Substitutions in a nanobody designed against a Marivivens DUF6455 protein

The starting design was a nanobody that sat against a mostly helical surface of a DUF6455 domain-containing protein from Marivivens, using chiefly its CDR2 and CDR3 loops. All structures and binding outcomes here were computed, and none was measured. Residues are numbered sequentially along each chain.

Target: MSFVSQVIDRVREHARIDAEVDNLDVNDLNGLGLTRGEMRNIAHMPQEQIDRMEKMAGVFDVKVDSLRASGEQVEVVRRCACCGENGACKSALANGASAEEMTFCPNASTYRAHRNG

Starting design: QVQLVESGGGVVQTGDSLMLSCTVSGHTDNIHAAGWFRQTPRKQREFVAAIFGLIDLKIYGNSVKGRFTVSRDNAKNMVYLRMNSLKPEDTAVYFCAVRKRFSLIAQKESDYDYWGQGTQVTVSS

This is the structural model for those sequences.
């Protein structure tokens, strides 16, 4: 697959994602507690950011999926999708920082509350 | 390295309900989307429903919205499709599929990484 073909495929995928977000029923968004703009941010999260979110939760011995039962999973995902601390998150995880050193993370208090989840 | 097996298909009457199950096994970590498709002879596979792991969002094809419900049970590694108010037009082989990457694009076959072999649903008049 050529470089140009890969770029075209990524542009088409991005447009398909936006179309799916635009087509979501407002009742489905309200049921999740999300605006369409917030859903768009979530829908465009790169896989590496999703992986970092899971790694960060893992520092607190939490799996993000386990937060479904408490109703907090969507909020955790929303906060990470809108987070301006990607650099700090990357660095702290790469350096093996402890849970106590993750105060910059908007989800730290939630993860701390659900330890061993 | 993910295996999917559908079950629960059969022959039912118009107006009946039926529940399909999809058992997901193997390397099941990071499954972020599960979907259902159906195929009749002479037609491409049609999107039926999908459920997303990160945000518990459910989406449906227009022909089934209001009648079908997709759900999941991660403790059992199961995905379900409950079909209510069945019509002869719902007769098809139903396939379960999953993807390990999160994305809201879920309505095409190419959006999924792993597939089951399918289960037949036949709705009599």
């Amino acid at each position: 697959m050529s470089f140009v073909s890969q770029v075209i495929d990524r542009v088409r995928e991005h447009a398909r994602i936006d179309a799916e977000v635009d087509n979501l029923d407002v009742n489905d968004l309200n049921g999740l507690g999300l605006t369409r703009g917030e859903m768009r941010n979530i829908a465009h999260m790169p896989q590496e950011q999703i992986d970092r979110m899971e790694k960060m939760a893992g520092v607190f011995d939490v799996k993000v999926d386990s937060l479904r039962a408490s109703g907090e999973q969507v909020e955790v995902v929303r906060r990470c999708a809108c987070c301006g601390e990607n650099g700090a998150c990357k660095s702290a995880l790469a350096n093996g920082a402890s849970a106590e050193e993750m105060t910059f993370c908007p989800n730290a208090s939630t993860y701390r509350a659900h330890r061993n989840g | 390295q993910v295996q999917l097996v559908e079950s629960g298909g059969g022959v039912v009457q118009t107006g009946d309900s039926l529940m399909l199950s999809c058992t997901v096994s193997g390397h099941t970590d990071n499954i972020h989307a599960a979907g259902w498709f159906r195929q009749t002879p002479r037609k491409q596979r049609e999107f039926v429903a999908a459920i997303f792991g990160l945000i518990d969002l459910k989406i449906y094809g227009n022909s089934v919205k209001g009648r079908f419900t997709v759900s999941r049970d991660n403790a059992k590694n199961m995905v379900y499709l409950r079909m209510n108010s069945l019509k002869p037009e719902d007769t098809a082989v139903y396939f379960c599929a999953v993807r390990k990457r999160f994305s809201l694009i879920a309505q095409k076959e190419s959006d999924y990484d792993y597939w089951g072999q399918g289960t037949q649903v036949t709705v009599s008049s």

In CDR2, the binder's L54, I55 and L57 covered nonpolar target residues, G53 and L54 made backbone hydrogen bonds to target Q73, and D56 paired with target R68. In CDR3, F102 and L104 met around target A43, while I105, Q107, K108 and D111 lay along the target helix carrying R16 and E20. Framework residues K65 and R72 formed salt bridges with target D25 and D65, respectively. This was the first working design, against which substitutions were judged until a variant replaced it.

Trial 1 changed I to Y at position 55 and L to D at position 104. I55 had packed against target M39, I42 and V77, and L104 against M39 and A43. When these were introduced, predicted binding was greatly weakened. No reliable pose emerged. A bulky ring and a charge were probably poor partners for this nonpolar patch.

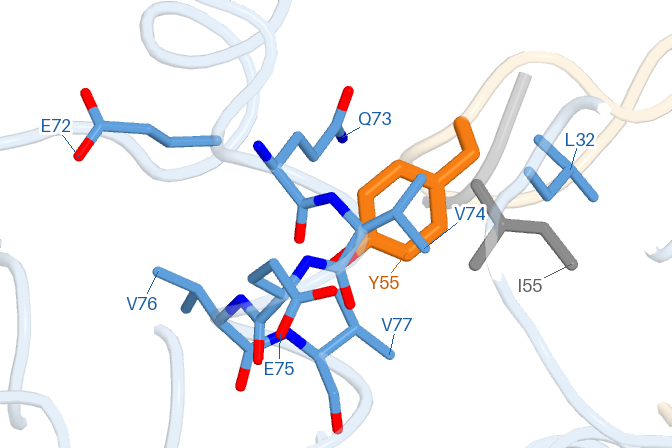
I to Y at position 55 (old side chain gray, new orange), overlaid on the earlier pose near target L32, V74 and V77 (blue). These views use one predicted model apiece and draw its polar contacts as dashes; a bond that most other predictions lack is treated as absent in the text.

Trial 2 changed L to Y at position 104, I to Y at 105 and A to Q at 106. L104 had touched target M39 and A43, I105 had touched E13, R16 and I17, and A106 had grazed R16. With these, the binder was expected to bind far less avidly. Its placement was uncertain, perhaps because three adjacent enlargements crowded the loop.

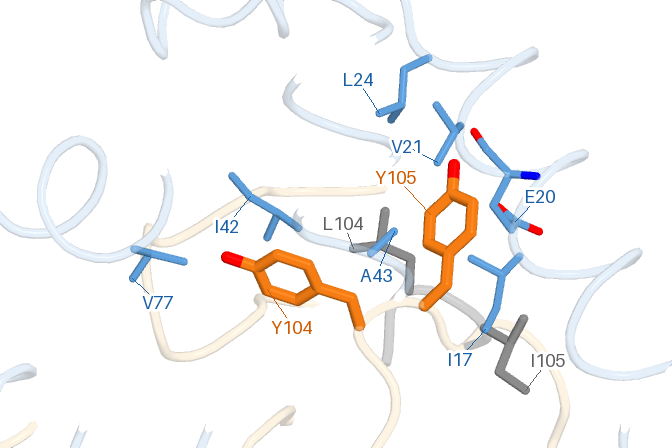
L to Y at 104 and I to Y at 105, overlaid on the earlier pose near target I17, E20 and A43.

Trial 3 changed I to L at position 105 and K to R at 108. I105 had lain against target E13, R16 and I17, and K108 against the like-charged R16. The modeled complex suggested tighter binding. L105 kept R16 and I17, and R108 stayed beside R16. Binder F102 gained a backbone hydrogen bond to target Q47, while I55 lost target V77. CDR3 may have settled more favorably, and both substitutions were carried forward.

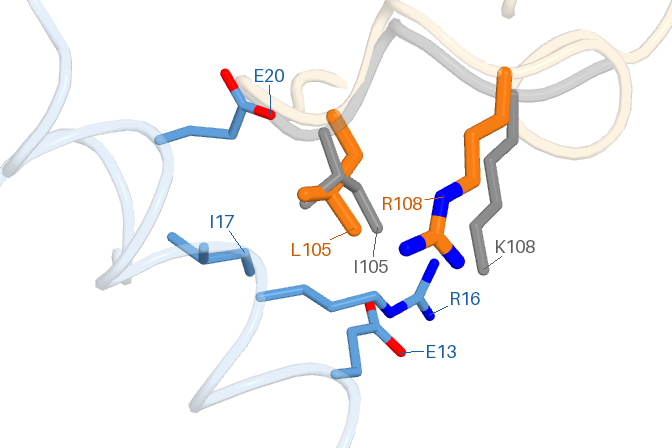
I to L at 105 and K to R at 108, with target E13, R16 and I17.

Trial 4 changed L to Q at position 54, S to Y at 103 and L to F at 104. L54 had packed on target I50, S103 had brushed I17, and L104 had touched M39 and A43. The result was predicted to be a much looser binder. F104 additionally reached target E20, V21 and L24, but Y103 only skimmed E13, and Q54 lost I50. Losing nonpolar packing at 54 plausibly contributed.

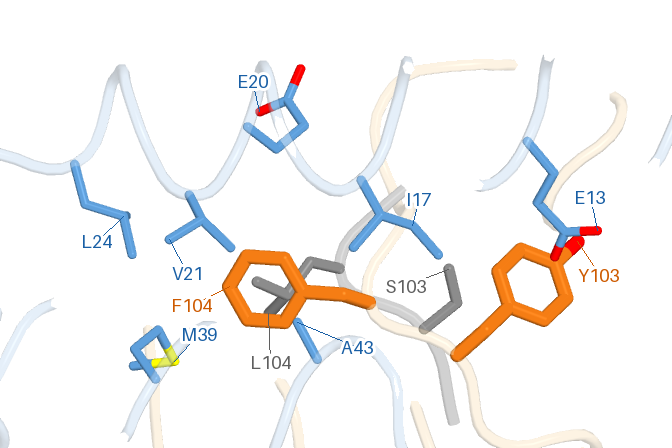
L to F at 104 and S to Y at 103, with target E13, V21 and M39.

Trial 5 changed L to A at position 57 and D to Q at 111. L57 had rested on target L24 and L32, and D111 had paired with R16. Once these were introduced, predicted binding fell sharply. No dependable pose was found. Alanine was probably too short to cover the leucines, though the lost charge could also have mattered.

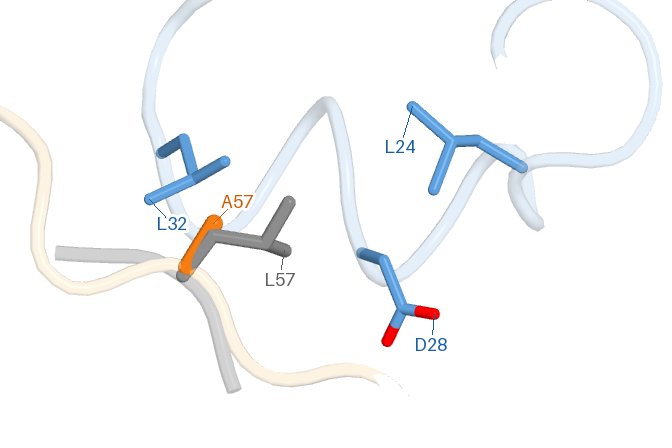
L to A at 57, with target L24, D28 and L32.

Trial 6 changed L to Y at position 54, D to Q at 56 and L to A at 105. These had touched target I50 and Q73, R68, and R16 and I17, respectively. With them, the modeled binder bound far less avidly. Y54 spread over target I50, M53, V64 and V77 and hydrogen bonded to E54. However, Q56 touched R68 without a salt bridge, and A105 only grazed E13. Those losses may have outweighed the ring's wider reach.

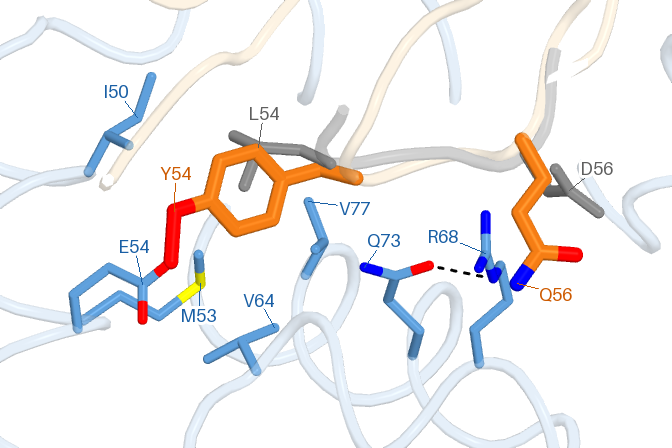
L to Y at 54 and D to Q at 56, with target I50, E54 and R68.

Trial 7 changed G to Y at position 53, L to I at 54 and L to F at 104. G53 and L54 had bonded to target Q73, L54 had also touched I50, and L104 had touched M39 and A43. The model suggested that binding tightened. Both backbone bonds survived, I54 added target M53 and V77, and F104 added E20, V21 and L24. Broader nonpolar packing likely offset the loss of binder D111's salt bridge to target R16. All three were kept. F104 had made the same contacts in trial 4, pointing to its companions as the trouble there.

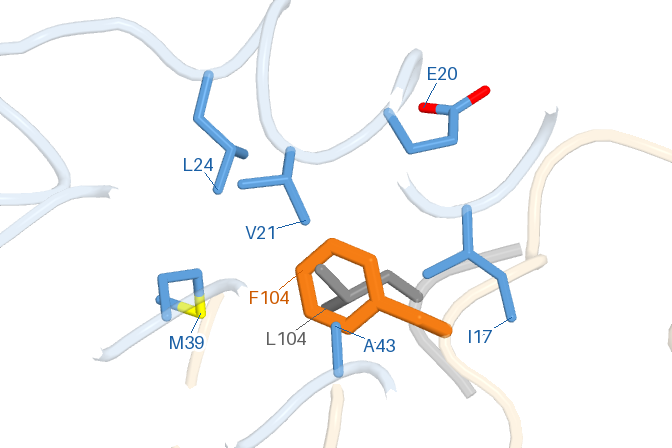
L to F at 104, with target E20, V21, L24, M39 and A43.

Trial 8 changed D to S at position 29, H to S at 32 and I to L at 55. In CDR1, D29 had made no lasting contact and H32 had grazed target Q47 and I50. I55 had packed on M39, I42, V74 and V77. This variant was computed to be a looser binder than the working design. Neither serine engaged the target, and L55 kept the same partners, but binder Y53 lost its bond to target Q73. Leucine's different branching may have nudged the backbone.

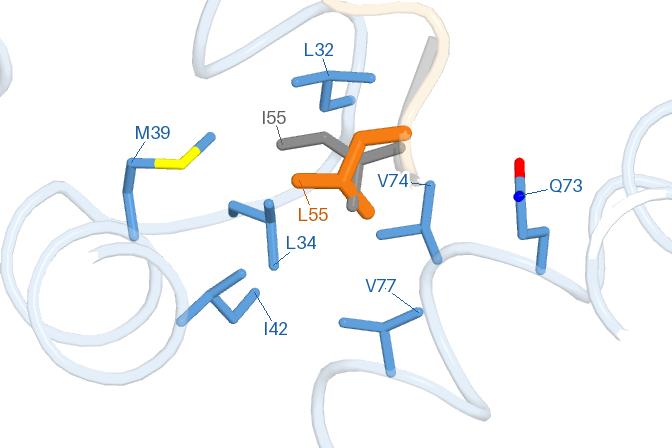
I to L at 55, with target M39, I42, V74 and V77.

Trial 9 changed H to A at position 32, which had brushed target Q47 and I50, and I to L at 55, which had covered M39, I42, V74 and V77. When the pair was introduced, predicted binding weakened. A32 made no steady contact, L55 kept its partners, and the bond from binder Y53 to target Q73 again disappeared. The repetition cast suspicion on leucine, although both trials also removed H32.

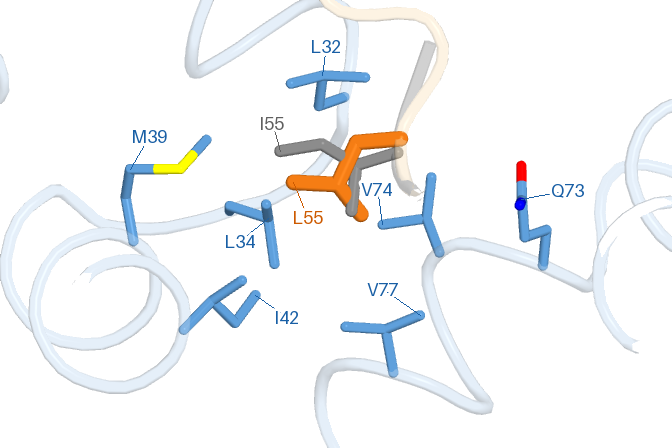
I to L at 55, with target I42, Q73 and V74.

Trial 10 changed I to W at position 54, F to I at 102 and F to L at 104. I54 had touched target I50, M53, Q73 and V77, F102 had touched A43, Q47 and I50, and F104 had spanned E20, V21, L24, M39 and A43. With these, much less avid binding was expected. The pose shifted, leaving W54 on target I42, I102 on I50, and L104 on M39 and A43. Tryptophan may have displaced CDR2 while the smaller CDR3 residues covered less surface.

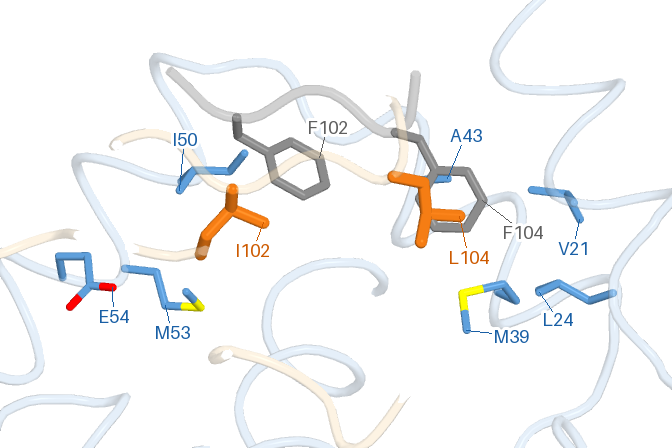
F to L at 104 and F to I at 102, with target M39, A43 and I50.

Trial 11 changed I to A at position 55, D to Y at 56 and F to L at 104. I55 and F104 had packed around target M39, and D56 had paired with R68. Modeling suggested a severe loosening of binding. No trustworthy pose remained, probably because nonpolar bulk and a salt bridge were removed together.

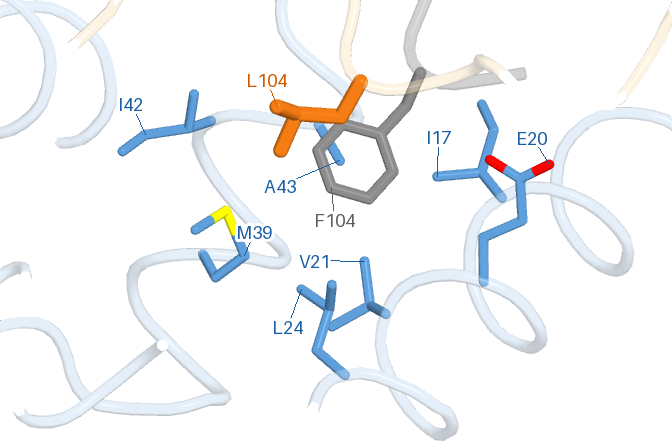
F to L at 104, with target V21, L24 and M39.

Trial 12 changed F to Y at position 104 and R to H at 108. F104 had covered target E20, V21, L24, M39 and A43, and R108 had sat near R16. The resulting binder was predicted to be looser. Y104 kept those partners and added target I17, and H108 hydrogen bonded to R16, though binder F102 lost target A43. The contacts did not clearly explain this. Burying a hydroxyl might have been costly.

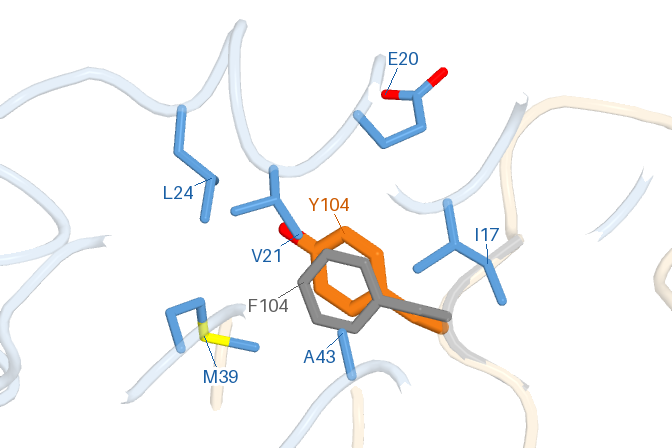
F to Y at 104, with target I17, V21 and L24.

Trial 13 changed I to V at position 55, F to L at 102 and R to Q at 108. I55 had covered target M39, I42, V74 and V77, F102 had touched A43, Q47 and I50, and R108 had neighbored R16. On their introduction, computed binding weakened. V55 kept its partners, but L102 retained only I50 and Q108 had no steady contact. Binder F104 and Q107 both lost target E20, so CDR3 probably sat less snugly.

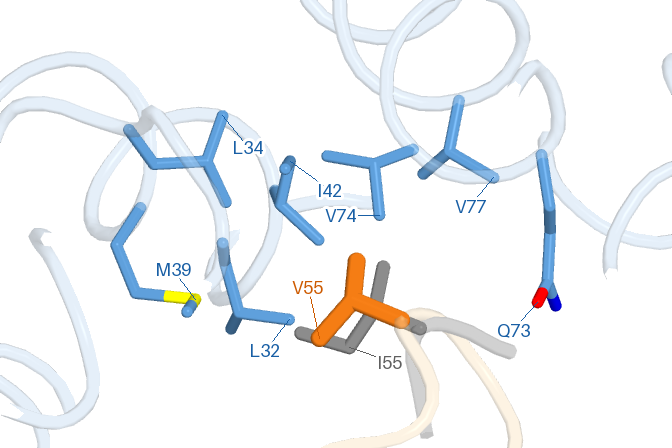
I to V at 55, with target M39, I42, V74 and V77.

Trial 14 changed I to V at position 54 and D to N at 56. I54 had packed on target I50, M53 and V77, and D56 had formed a salt bridge with R68. With these, the binder was predicted to bind less avidly. V54 lost I50 and M53, and N56 touched R68 without the charge pairing. Either the shorter side chain or the neutral amide could have been responsible.

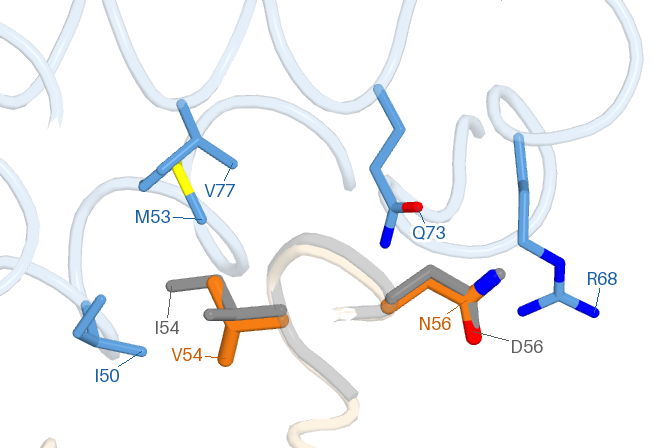
I to V at 54 and D to N at 56, with target I50, M53 and R68.

Trial 15 changed I to N at position 54 and I to Y at 55. Between them, the isoleucines had covered target M39, I42, I50, M53, V74 and V77. The modeled complex indicated far looser binding. The binder moved, putting N54 against target R68 and Y55 against L32 and V74, with a hydrogen bond to Q73. Binder R72 lost its salt bridge to target D65. The polar and bulky replacements apparently could not occupy the isoleucines' site.

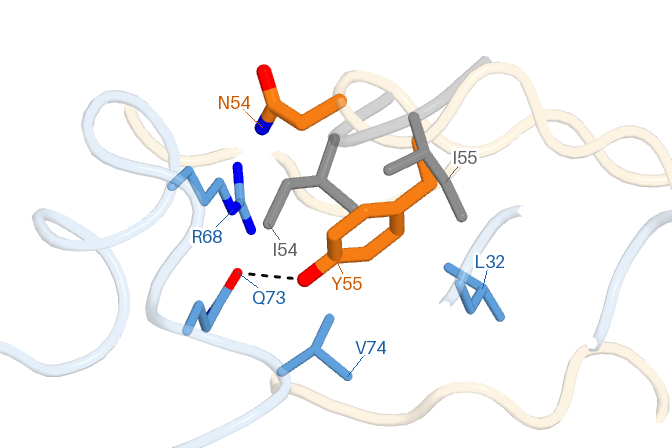
I to N at 54 and I to Y at 55, with the old binder overlaid on the new pose near target L32, R68 and Q73.

Trial 16 changed I to F at position 55, F to L at 102 and R to W at 108. I55 had touched target M39, I42, V74 and V77, F102 had touched A43, Q47 and I50, and R108 had lain near R16. This was a much looser binder in the prediction. F55 added target L32, L102 traded A43 for E54, and W108 packed on R16. The pose shifted, and binder I54 lost target I50 and M53. A ring at 55 may have pushed its neighbor away.

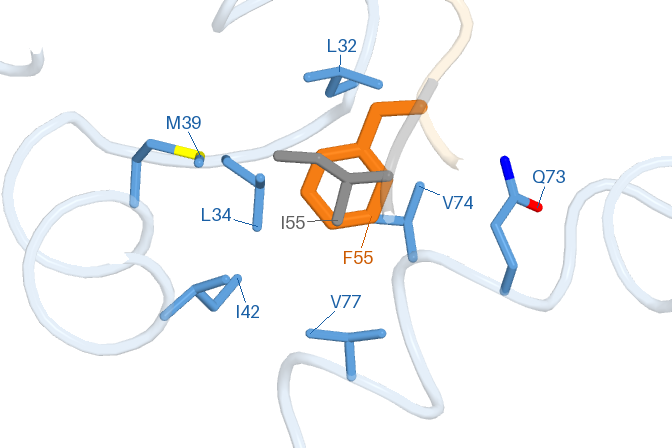
I to F at 55, with target L32, M39, I42 and V77.

Trial 17 changed H to A at position 32 and Q to R at 107. H32 had grazed target Q47 and I50, and Q107 had hydrogen bonded to E20. When these were introduced, predicted binding improved. A32 made no steady contact, while R107 packed against E20 and formed a salt bridge with it. That charge pairing was the likeliest reason, though it was never tested alone. Both were carried forward, and the tolerance of A32 added to the case against L55 in trial 9.

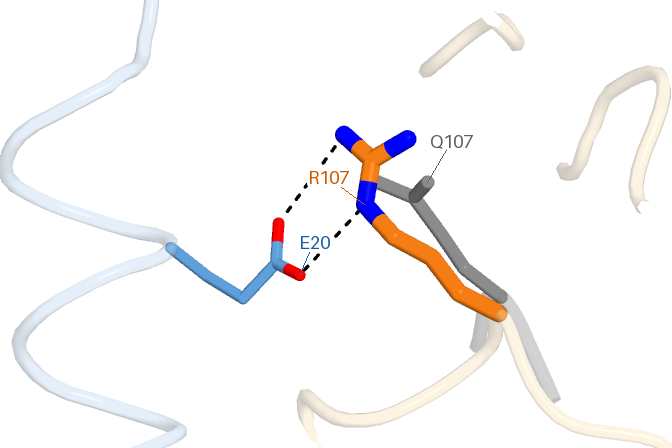
Q to R at 107, with target E20.

Trial 18 changed F to L at both positions 102 and 104. F102 had touched target A43, Q47 and I50, and F104 had covered I17, E20, V21, L24, M39 and A43. With the leucines, the binder was expected to bind less avidly. L102 kept only I50, and L104 only M39 and A43, suggesting that the rings covered surface that leucine could not reach.

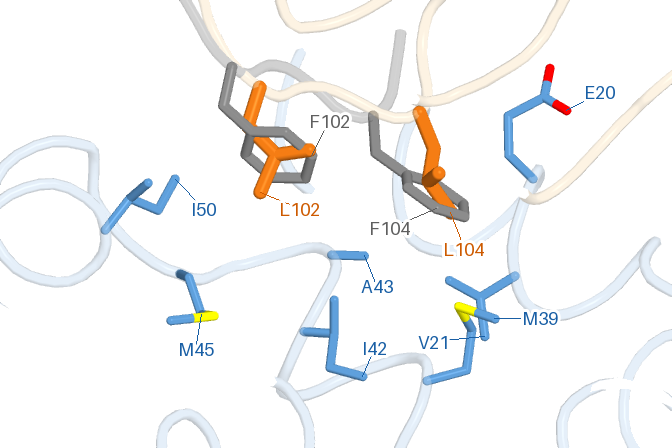
F to L at 102 and 104, with target V21, M39, A43 and I50.

The best design overall came from trial 17. It carried A32, Y53, I54, F104, L105, R107 and R108, had a confidently modeled interface, and was predicted to bind far better than the start.

Final design: QVQLVESGGGVVQTGDSLMLSCTVSGHTDNIAAAGWFRQTPRKQREFVAAIFYIIDLKIYGNSVKGRFTVSRDNAKNMVYLRMNSLKPEDTAVYFCAVRKRFSFLARRESDYDYWGQGTQVTVSS

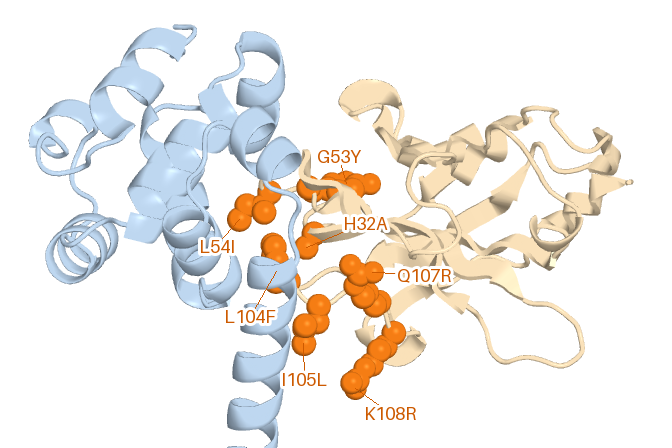
The final complex, with the target pale blue, the binder pale orange and side chains that differ from the start as orange spheres.

The predictions favored a closely fitted nonpolar center, though every trial combined substitutions and so left individual preferences as inferences. In CDR2, that meant isoleucines at 54 and 55 against target M39, I42, I50, V74 and V77, leucine at 57 against target L24 and L32, and backbone bonds from 53 and 54 to target Q73. In CDR3, it meant phenylalanine at 102 over target A43 and I50, phenylalanine at 104 reaching from target I17 to A43, and leucine at 105 against target R16 and I17.

Around that center, the predictions favored charge pairs: binder D56 with target R68, binder R107 with target E20, and binder R72 with target D65. Binder R108 was tolerated beside target R16, and restoring binder D111's salt bridge to R16 never rescued a variant. The models argued against rings or shorter side chains at 54 and 55, polar residues at 54 and 104, removing the charge at 56, and shrinking 57, 102, 104 or 105. Wider contact at one position did not ensure better predicted binding when neighboring residues lost theirs.